Designing a nanobody against a myelin P2-like protein

A phenylalanine in a loop, flanked by a serine and a lysine, is the most distinctive residue at this site on the myelin P2 protein-like target from Amphiura filiformis. Nearby lies a helical region that mixes hydrophobic and basic side chains.

The target sequence, possibly one domain of the protein: MDKFCGKYSLEKSENFDEFMKALGVNIALRKIAQFNKSQMTISQEGDHITFFSESSFKNFKVTFKLGEDFSDTSPDGRKVINNMYLEDGKLIQKEKPAPGESGKEVTYVRDIDANGDLVVVCTVEDITCKRFFKKI

The starting nanobody: QVQLVESGGGLVQAGGSLRLSCVVSGSTFSISIFGWYRQAPGKQRELVAAISGSGGTYYVDSVKGRFTISKDNAKKTVYLQMNSLKPEDTADYFCNLISGLRSEPSVWGQGTQVTVSS

Folding the sequences together gives this model.
């Protein structure tokens, strides 16, 4: 987890509109999310990991333990169950609809590149999106 | 039930300005996301501008730099300031709530007509 800890600013996204469209996000929200700036802070205290996201769209903060399911609300408002784990040095997030909710499963794969920057690969069905965060 | 009432349209010469207003009731206004849409004769309704609860904005390219969306939380009102108007901006203008999880809005108000003469 140490390599992921830090503060990051969103620099660019690839295929984000198609990813959000596949999740059923309406066009106005997709446009706001696509063009607004955001920052992500990843921190750890003991076995508790915290993601803190700030944007002009929505701020959220979640604290979790690796390998344990936790209930959450996604940035686009879906009620979900998340599980986060490390695999081959990558941080994997498996997101599924909460009990009683309809929706699609989403996978996020987070890695640190050679520059120390955060790359997030988002997948729903056969649609893949990449979001690039510069370490600040 | 959310209710939205548009006003401020009219006839204006090209290069002129208008300010549209949208009074909102029945919502948690300050955290809601609102959009202005327009529909020209024979065309589909399209999003023109949007504003999030935290103040983030979006504009379609054809109005960027000319139109400004804003809101007043105390008055529960969303505004569209339209400057440097062109004949191509002629349309019925509508506001609506933008739900994060929902498809396009299914219920619309009366709108406000903007006519820009050349």
């Amino acid at each position: 987890m140490d390599k992921f800890c830090g503060k990051y600013s969103l620099e660019k996204s690839e295929n984000f509109d198609e990813f959000m469209k596949a999740l059923g996000v309406n066009i106005a929200l997709r446009k706001i999310a696509q063009f607004n700036k955001s920052q992500m802070t990843i921190s750890q205290e003991g076995d508790h990991i915290t993601f803190f996201s700030e944007s002009s769209f929505k701020n959220f903060k979640v604290t979790f333990k690796l390998g344990e399911d936790f209930s959450d609300t996604s940035p686009d408002g879906r009620k979900v169950i998340n599980n986060m784990y490390l695999e081959d040095g990558k941080l994997i997030q498996k997101e599924k609809p909460a009990p009683g909710e309809s929706g699609k499963e989403v996978t996020y794969v987070r890695d640190i590149d050679a520059n120390g920057d955060l790359v997030v690969v988002c997948t729903v069905e056969d649609i893949t999106c990449k979001r690039f965060f510069k370490k600040i | 039930q959310v209710q939205l009432v548009e006003s401020g349209g009219g006839l204006v010469q090209a290069g002129g300005s208008l300010r549209l207003s949208c009074v909102v009731s029945g919502s948690t206004f300050s955290i809601s996301i609102f959009g202005w849409y327009r529909q020209a004769p024979g065309k589909q309704r399209e999003l023109v501008a949007a504003i999030s609860g935290s103040g983030g904005t979006y504009y379609v390219d054809s109005v960027k730099g000319r139109f400004t969306i804003s809101k007043d939380n105390a008055k529960k009102t969303v505004y569209l300031q339209m400057n440097s108007l062109k004949p191509e901006d002629t349309a019925d203008y509508f506001c609506n709530l933008i739900s994060g999880l929902r498809s396009e809005p299914s219920v619309w108000g009366q709108g406000t007509q903007v006519t820009v003469s050349s």

All structures and binding effects described here are predicted by computer, and none is measured. Residues are numbered sequentially along each chain, not by an antibody scheme. Each design mutates the current lead, the best binder so far, and is compared with it.

Design 1. The starting nanobody has no reliable docking position, so its CDR3 residue Arg102 has no defined partner. What happens on mutating Arg102 to Asp?

Result: Predicted binding is improved, and this becomes the current lead. Asp102 makes a backbone-to-backbone hydrogen bond with target Gly24. That bond needs no particular side chain, but a negative charge probably suits the neighborhood of target Arg30 better than a positive one.

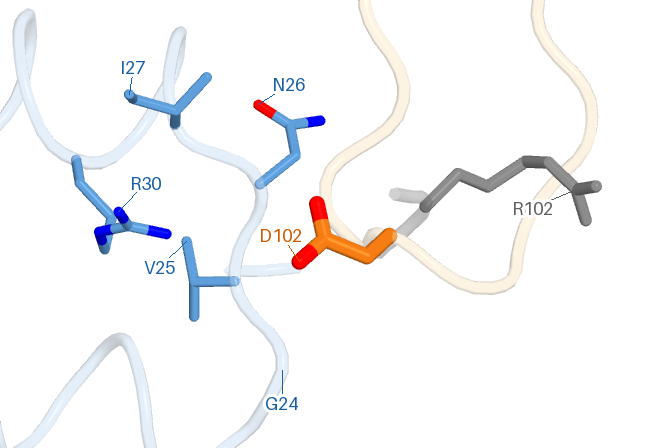
Arg102 to Asp near target Gly24, Asn26 and Arg30, with the old side chain gray, the new one orange and target residues blue. These views use one predicted model apiece and draw its polar contacts as dashes; some don't hold up in repeat predictions, and the text doesn't count them.

Design 2. Leu101 in CDR3 rests against target Arg78. What does Leu101 to Phe do?

Result: Predicted binding is essentially unchanged, so Leu stays. Phe101 finds no lasting partner and the binder shifts. Its Ile98 meets target Ile32 and its Asp102 pairs with target Lys79, but backbone bonds to target Gly24 and Asn26 disappear. The gains and losses may cancel.

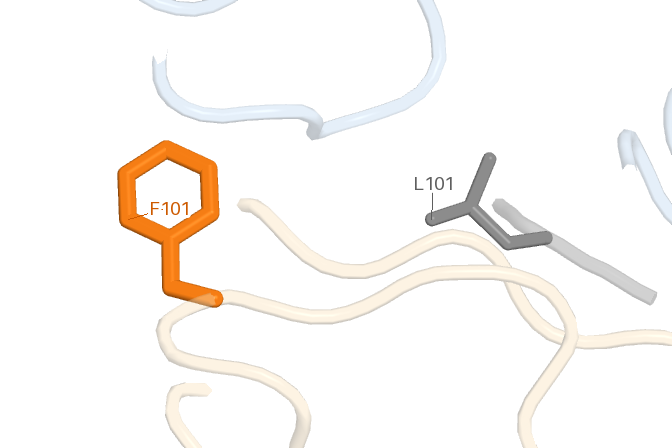
Leu101 to Phe, with the old binder laid onto the new pose and no target residue near enough to draw.

Design 3. In CDR3, Ser99 has no stable contact, Gly100 bonds backbone to backbone with target Asn26, and Leu101 lies against target Arg78. How do Ser99 to Pro, Gly100 to Pro and Leu101 to Arg fare together?

Result: They improve predicted binding, and all are kept. Pro99 grazes target Asn26 and Leu29, while Pro100 preserves the backbone bond. Arg101 forms a salt bridge with target Asp76, hydrogen-bonds to the backbone of target Leu23, and leans on target Arg78 despite their like charges. The binder's Ser54 also bonds to the backbone of target Ser55. The prolines may stiffen the loop while arginine anchors it, though this design cannot separate their effects.

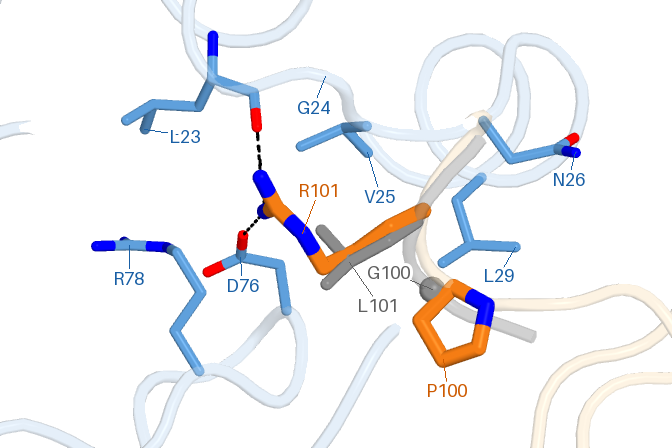
Leu101 to Arg and Gly100 to Pro, with target Leu23, Asn26, Asp76 and Arg78.

Design 4. Gly56 in CDR2 shares a backbone hydrogen bond with target Ser56. What follows from Gly56 to Ala?

Result: There is no clear change in predicted binding, and Gly stays. Ala56 sits against target Asn36 and Ser56 without that bond, apparently an even trade.

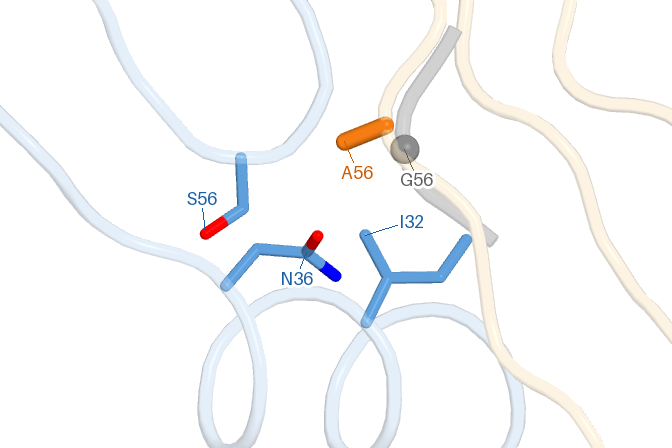
Gly56 to Ala, with target Ile32, Asn36 and Ser56.

Design 5. Gly53 in CDR2 only brushes target Phe57. How does Gly53 to Ser compare?

Result: Predicted binding stays about level, and the mutation is dropped. Ser53 lightly touches target Phe57 and Lys58, and the binder's Ile98 meets target Leu29. The added hydroxyl finds no hydrogen bond on the target, which may be why it adds little.

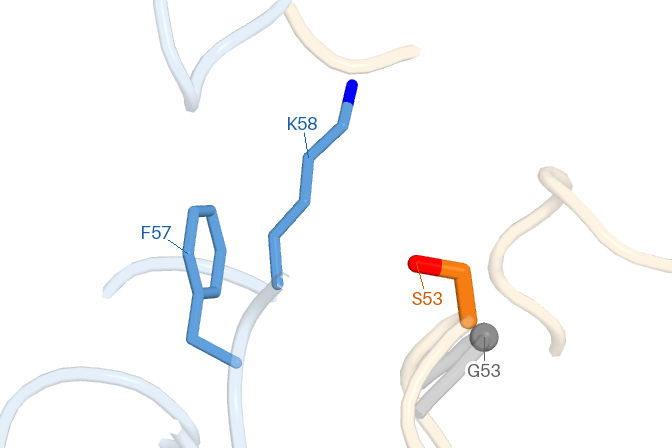
Gly53 to Ser, with target Phe57 and Lys58.

Design 6. In CDR2, Ser54 hydrogen-bonds to the target backbone from Ser55 through Lys58, Thr57 skims target Ile32 and Asn36, and Tyr58 rests on target Lys31 and Phe35. What comes of Ser54 to Met, Thr57 to Tyr and Tyr58 to Asn?

Result: Predicted binding is reduced, so none is kept. Met54 contacts target Asn59, Tyr57 bonds to the backbone of target Ser56, and Asn58 touches target Ile32 and bonds to its backbone. Among other rearrangements, the binder's Ser52 loses its bond to target Ser56. Losing serine hydrogen bonds and aromatic packing may outweigh the gains, but no single mutation can be blamed.

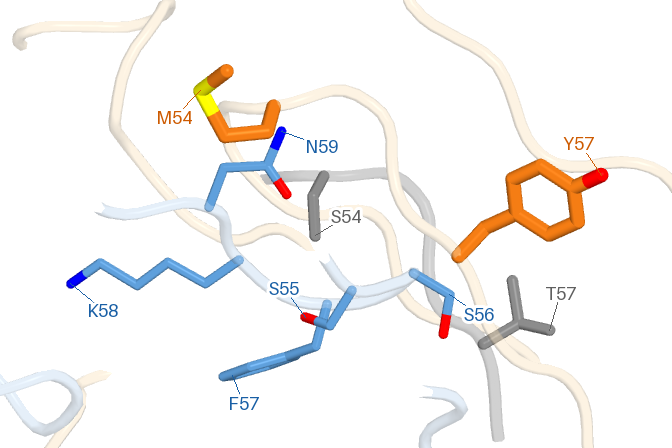
Ser54 to Met and Thr57 to Tyr, with target Ser55 through Asn59.

Design 7. Ile51 in CDR2 makes only glancing contact with target Ile32. Does Ile51 to Leu matter?

Result: The swap leaves predicted binding much the same, and Ile stays. Leu51 touches target Ile32 just as lightly, as might be expected of a similar side chain in a marginal position.

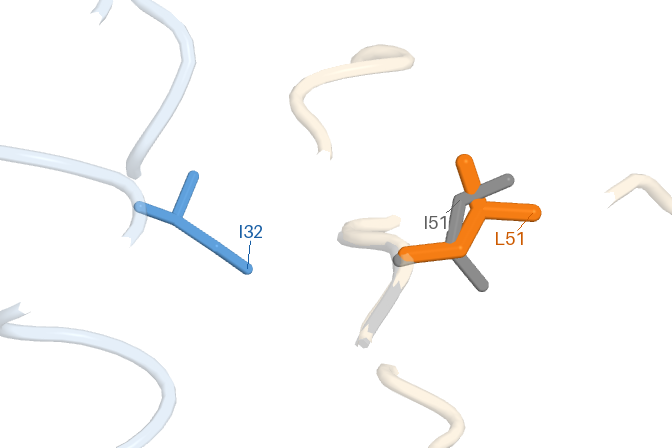
Ile51 to Leu, with target Ile32.

Design 8. Ile33 in CDR1 lies against target Leu29. What is the effect of Ile33 to Asp?

Result: With improved predicted binding, this becomes the current lead. Asp33 still contacts target Leu29, now joined by the binder's Ile98. The binder's Asp102 gains a salt bridge with target Arg30 and a bond to the backbone of target Ile27. The benefit may come from better seating of CDR3 or from extra negative charge facing a basic surface.

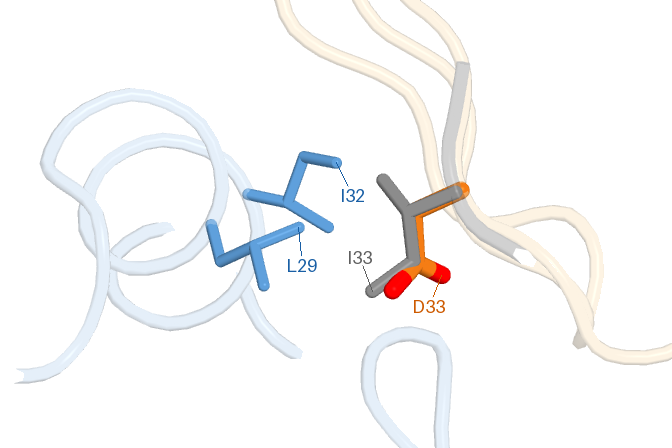
Ile33 to Asp, with target Leu29 and Ile32.

Design 9. Ser52 in CDR2 touches target Ile32 and hydrogen-bonds to the backbone of target Ser56. How does Ser52 to Val fare?

Result: It reduces predicted binding, and Ser stays. Val52 contacts target Ile32 and Phe57 but has no hydroxyl for the hydrogen bond, which seems to be worth more than the added hydrophobic contact.

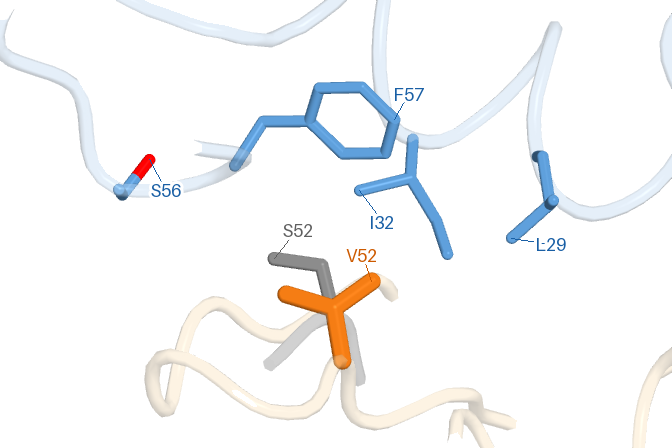
Ser52 to Val, with target Ile32, Ser56 and Phe57.

Design 10. The binder's Ser52 and Gly56 both bond to the backbone of target Ser56. What if Ser52 to Val is combined with Gly56 to Ala?

Result: Predicted binding is again reduced, and the pair is discarded. Val52 meets target Ile32 and Phe57, Ala56 touches target Ser56, and both bonds vanish. The single mutations point to valine as the likelier cause.

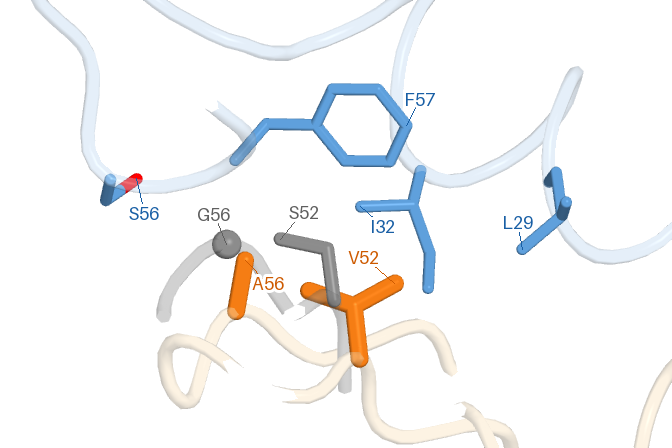
Ser52 to Val and Gly56 to Ala, with target Ile32, Ser56 and Phe57.

Design 11. Arg101 in CDR3 pairs with target Asp76, bonds to the backbone of target Leu23, and lies against target Gly24 and the like-charged Arg78. What does Arg101 to Ala do?

Result: Predicted binding is reduced, so Arg stays. Ala101 and the binder's Ser103 bond through their backbones to target Asn26, but the arginine contacts are gone, as is the bond from the binder's Asp102 to target Ile27. Any relief from charge repulsion appears too small to compensate.

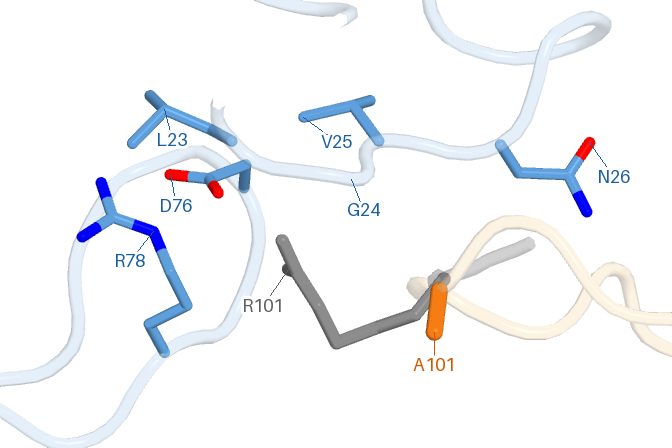
Arg101 to Ala, with target Leu23, Asn26, Asp76 and Arg78.

Design 12. Starting from those same contacts, what about Arg101 to Leu, which restores the original residue?

Result: This also reduces predicted binding and is dropped. Leu101 only skims target Leu23 through Asn26 and Asp76, and the binder's Ala50 and Tyr58 lose touch with target Ile32. Taken together, the Ala, Leu and Phe variants suggest that arginine's charge and hydrogen bonding matter more than bulk.

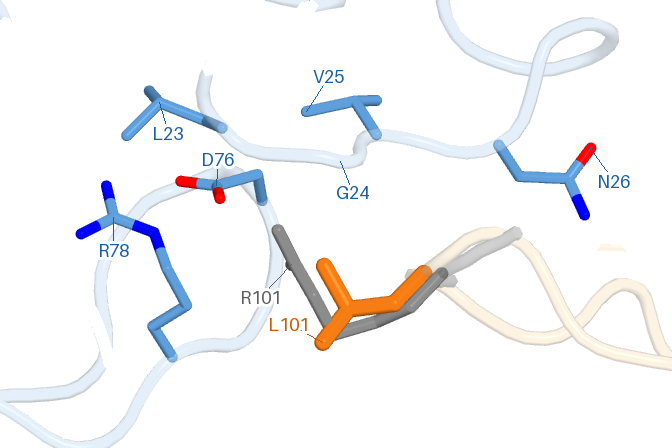
Arg101 to Leu, with target Leu23, Gly24, Asp76 and Arg78.

Design 13. Asp33 in CDR1 rests on target Leu29. What happens with Asp33 to Glu, one carbon longer?

Result: Predicted binding is reduced, and Asp stays. Glu33 keeps the contact and adds a salt bridge with target Lys58, but the binder's Arg101 loses its bonds to target Leu23 and Asp76. The longer acid may nudge the binder enough to loosen that anchor.

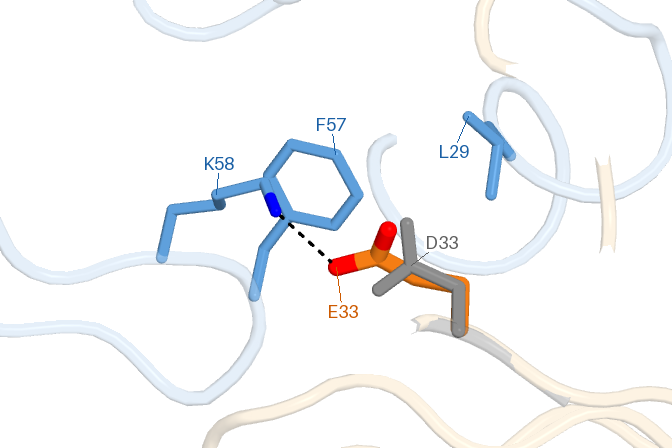
Asp33 to Glu, with target Leu29, Phe57 and Lys58.

Design 14. Tyr58 in CDR2 contacts target Lys31, Ile32 and Phe35, while Pro100 in CDR3 shares a backbone bond with target Asn26. What comes of Tyr58 to Trp with Pro100 to Asp?

Result: Predicted binding is improved, and both enter the current lead. Trp58 spreads over target Lys31, Ile32, Asn36 and Phe57. Asp100 keeps the backbone bond and touches target Asp76. The binder's Asp33 leaves target Leu29 for target Phe57 and a salt bridge with target Lys58. Its Leu47 backbone bonds to target Lys31, while its Ala50 and Ser52 leave target Ile32. The larger ring may help span the target's helix and loop, but neither mutation is tested alone.

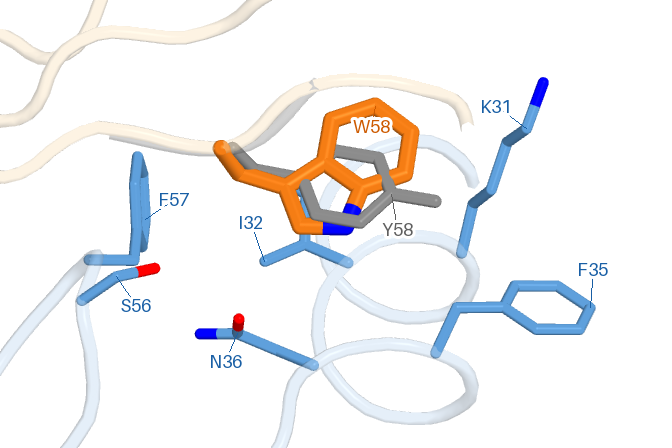
Tyr58 to Trp, with target Lys31, Ile32, Asn36 and Phe57 and the old binder laid onto the new pose.

Design 15. Asp33 in CDR1 engages target Phe57 and Lys58, Gly56 in CDR2 grazes target Ser56 and Phe57, and Asp102 in CDR3 shares a backbone bond with target Gly24. How do Asp33 to Gly, Gly56 to Asp and Asp102 to Gln fare?

Result: Predicted binding is greatly reduced, and none is kept. The binder shifts, leaving Gly33 without a steady partner and Asp56 against target Phe35. Gln102 bonds to the backbone of target Leu23 and touches target Gly24 and Arg78. The salt bridge to target Lys58 and the bond to target Lys31 are lost. Removing two previously favorable aspartates is a plausible cause, although the new one may contribute too.

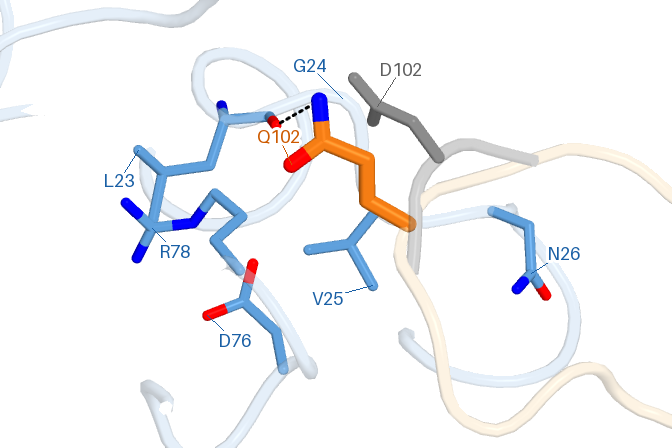
Asp102 to Gln, with target Leu23, Gly24 and Arg78 and the old binder laid onto the new pose.

Design 14 is the best overall, with a confidently modelled interface and predicted binding far above the start. It carries Ile33 to Asp, Tyr58 to Trp, Ser99 to Pro, Gly100 to Asp, Leu101 to Arg and Arg102 to Asp.

Its sequence: QVQLVESGGGLVQAGGSLRLSCVVSGSTFSISDFGWYRQAPGKQRELVAAISGSGGTWYVDSVKGRFTISKDNAKKTVYLQMNSLKPEDTADYFCNLIPDRDSEPSVWGQGTQVTVSS

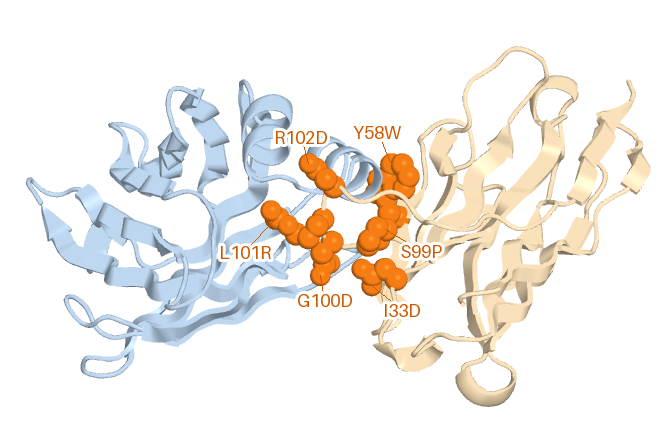
The final complex, with the target pale blue, the binder pale orange and side chains that differ from the start as orange spheres.

The predictions favor a CDR3 in which Arg101 reaches target Asp76 and Leu23, flanked by backbone bonds from positions 100 and 102 to target Asn26 and Gly24. They favor the short acid Asp at binder positions 33 and 102, and a small hydrogen-bond donor, Ser52, beside the loop carrying target Phe57. The binder's hydrophobic Leu47, Ile98 and Trp58 cover the target's helical surface, although Trp58, Pro99 and Asp100 are supported only in combinations.

Modest changes at binder positions 51, 53 and 56 bring no predicted gain. The predictions argue against replacing Arg101 with a nonpolar residue, trading the Ser52 hydroxyl for hydrophobic contact, or lengthening Asp33, and they suggest caution about removing Asp33 and Asp102 together.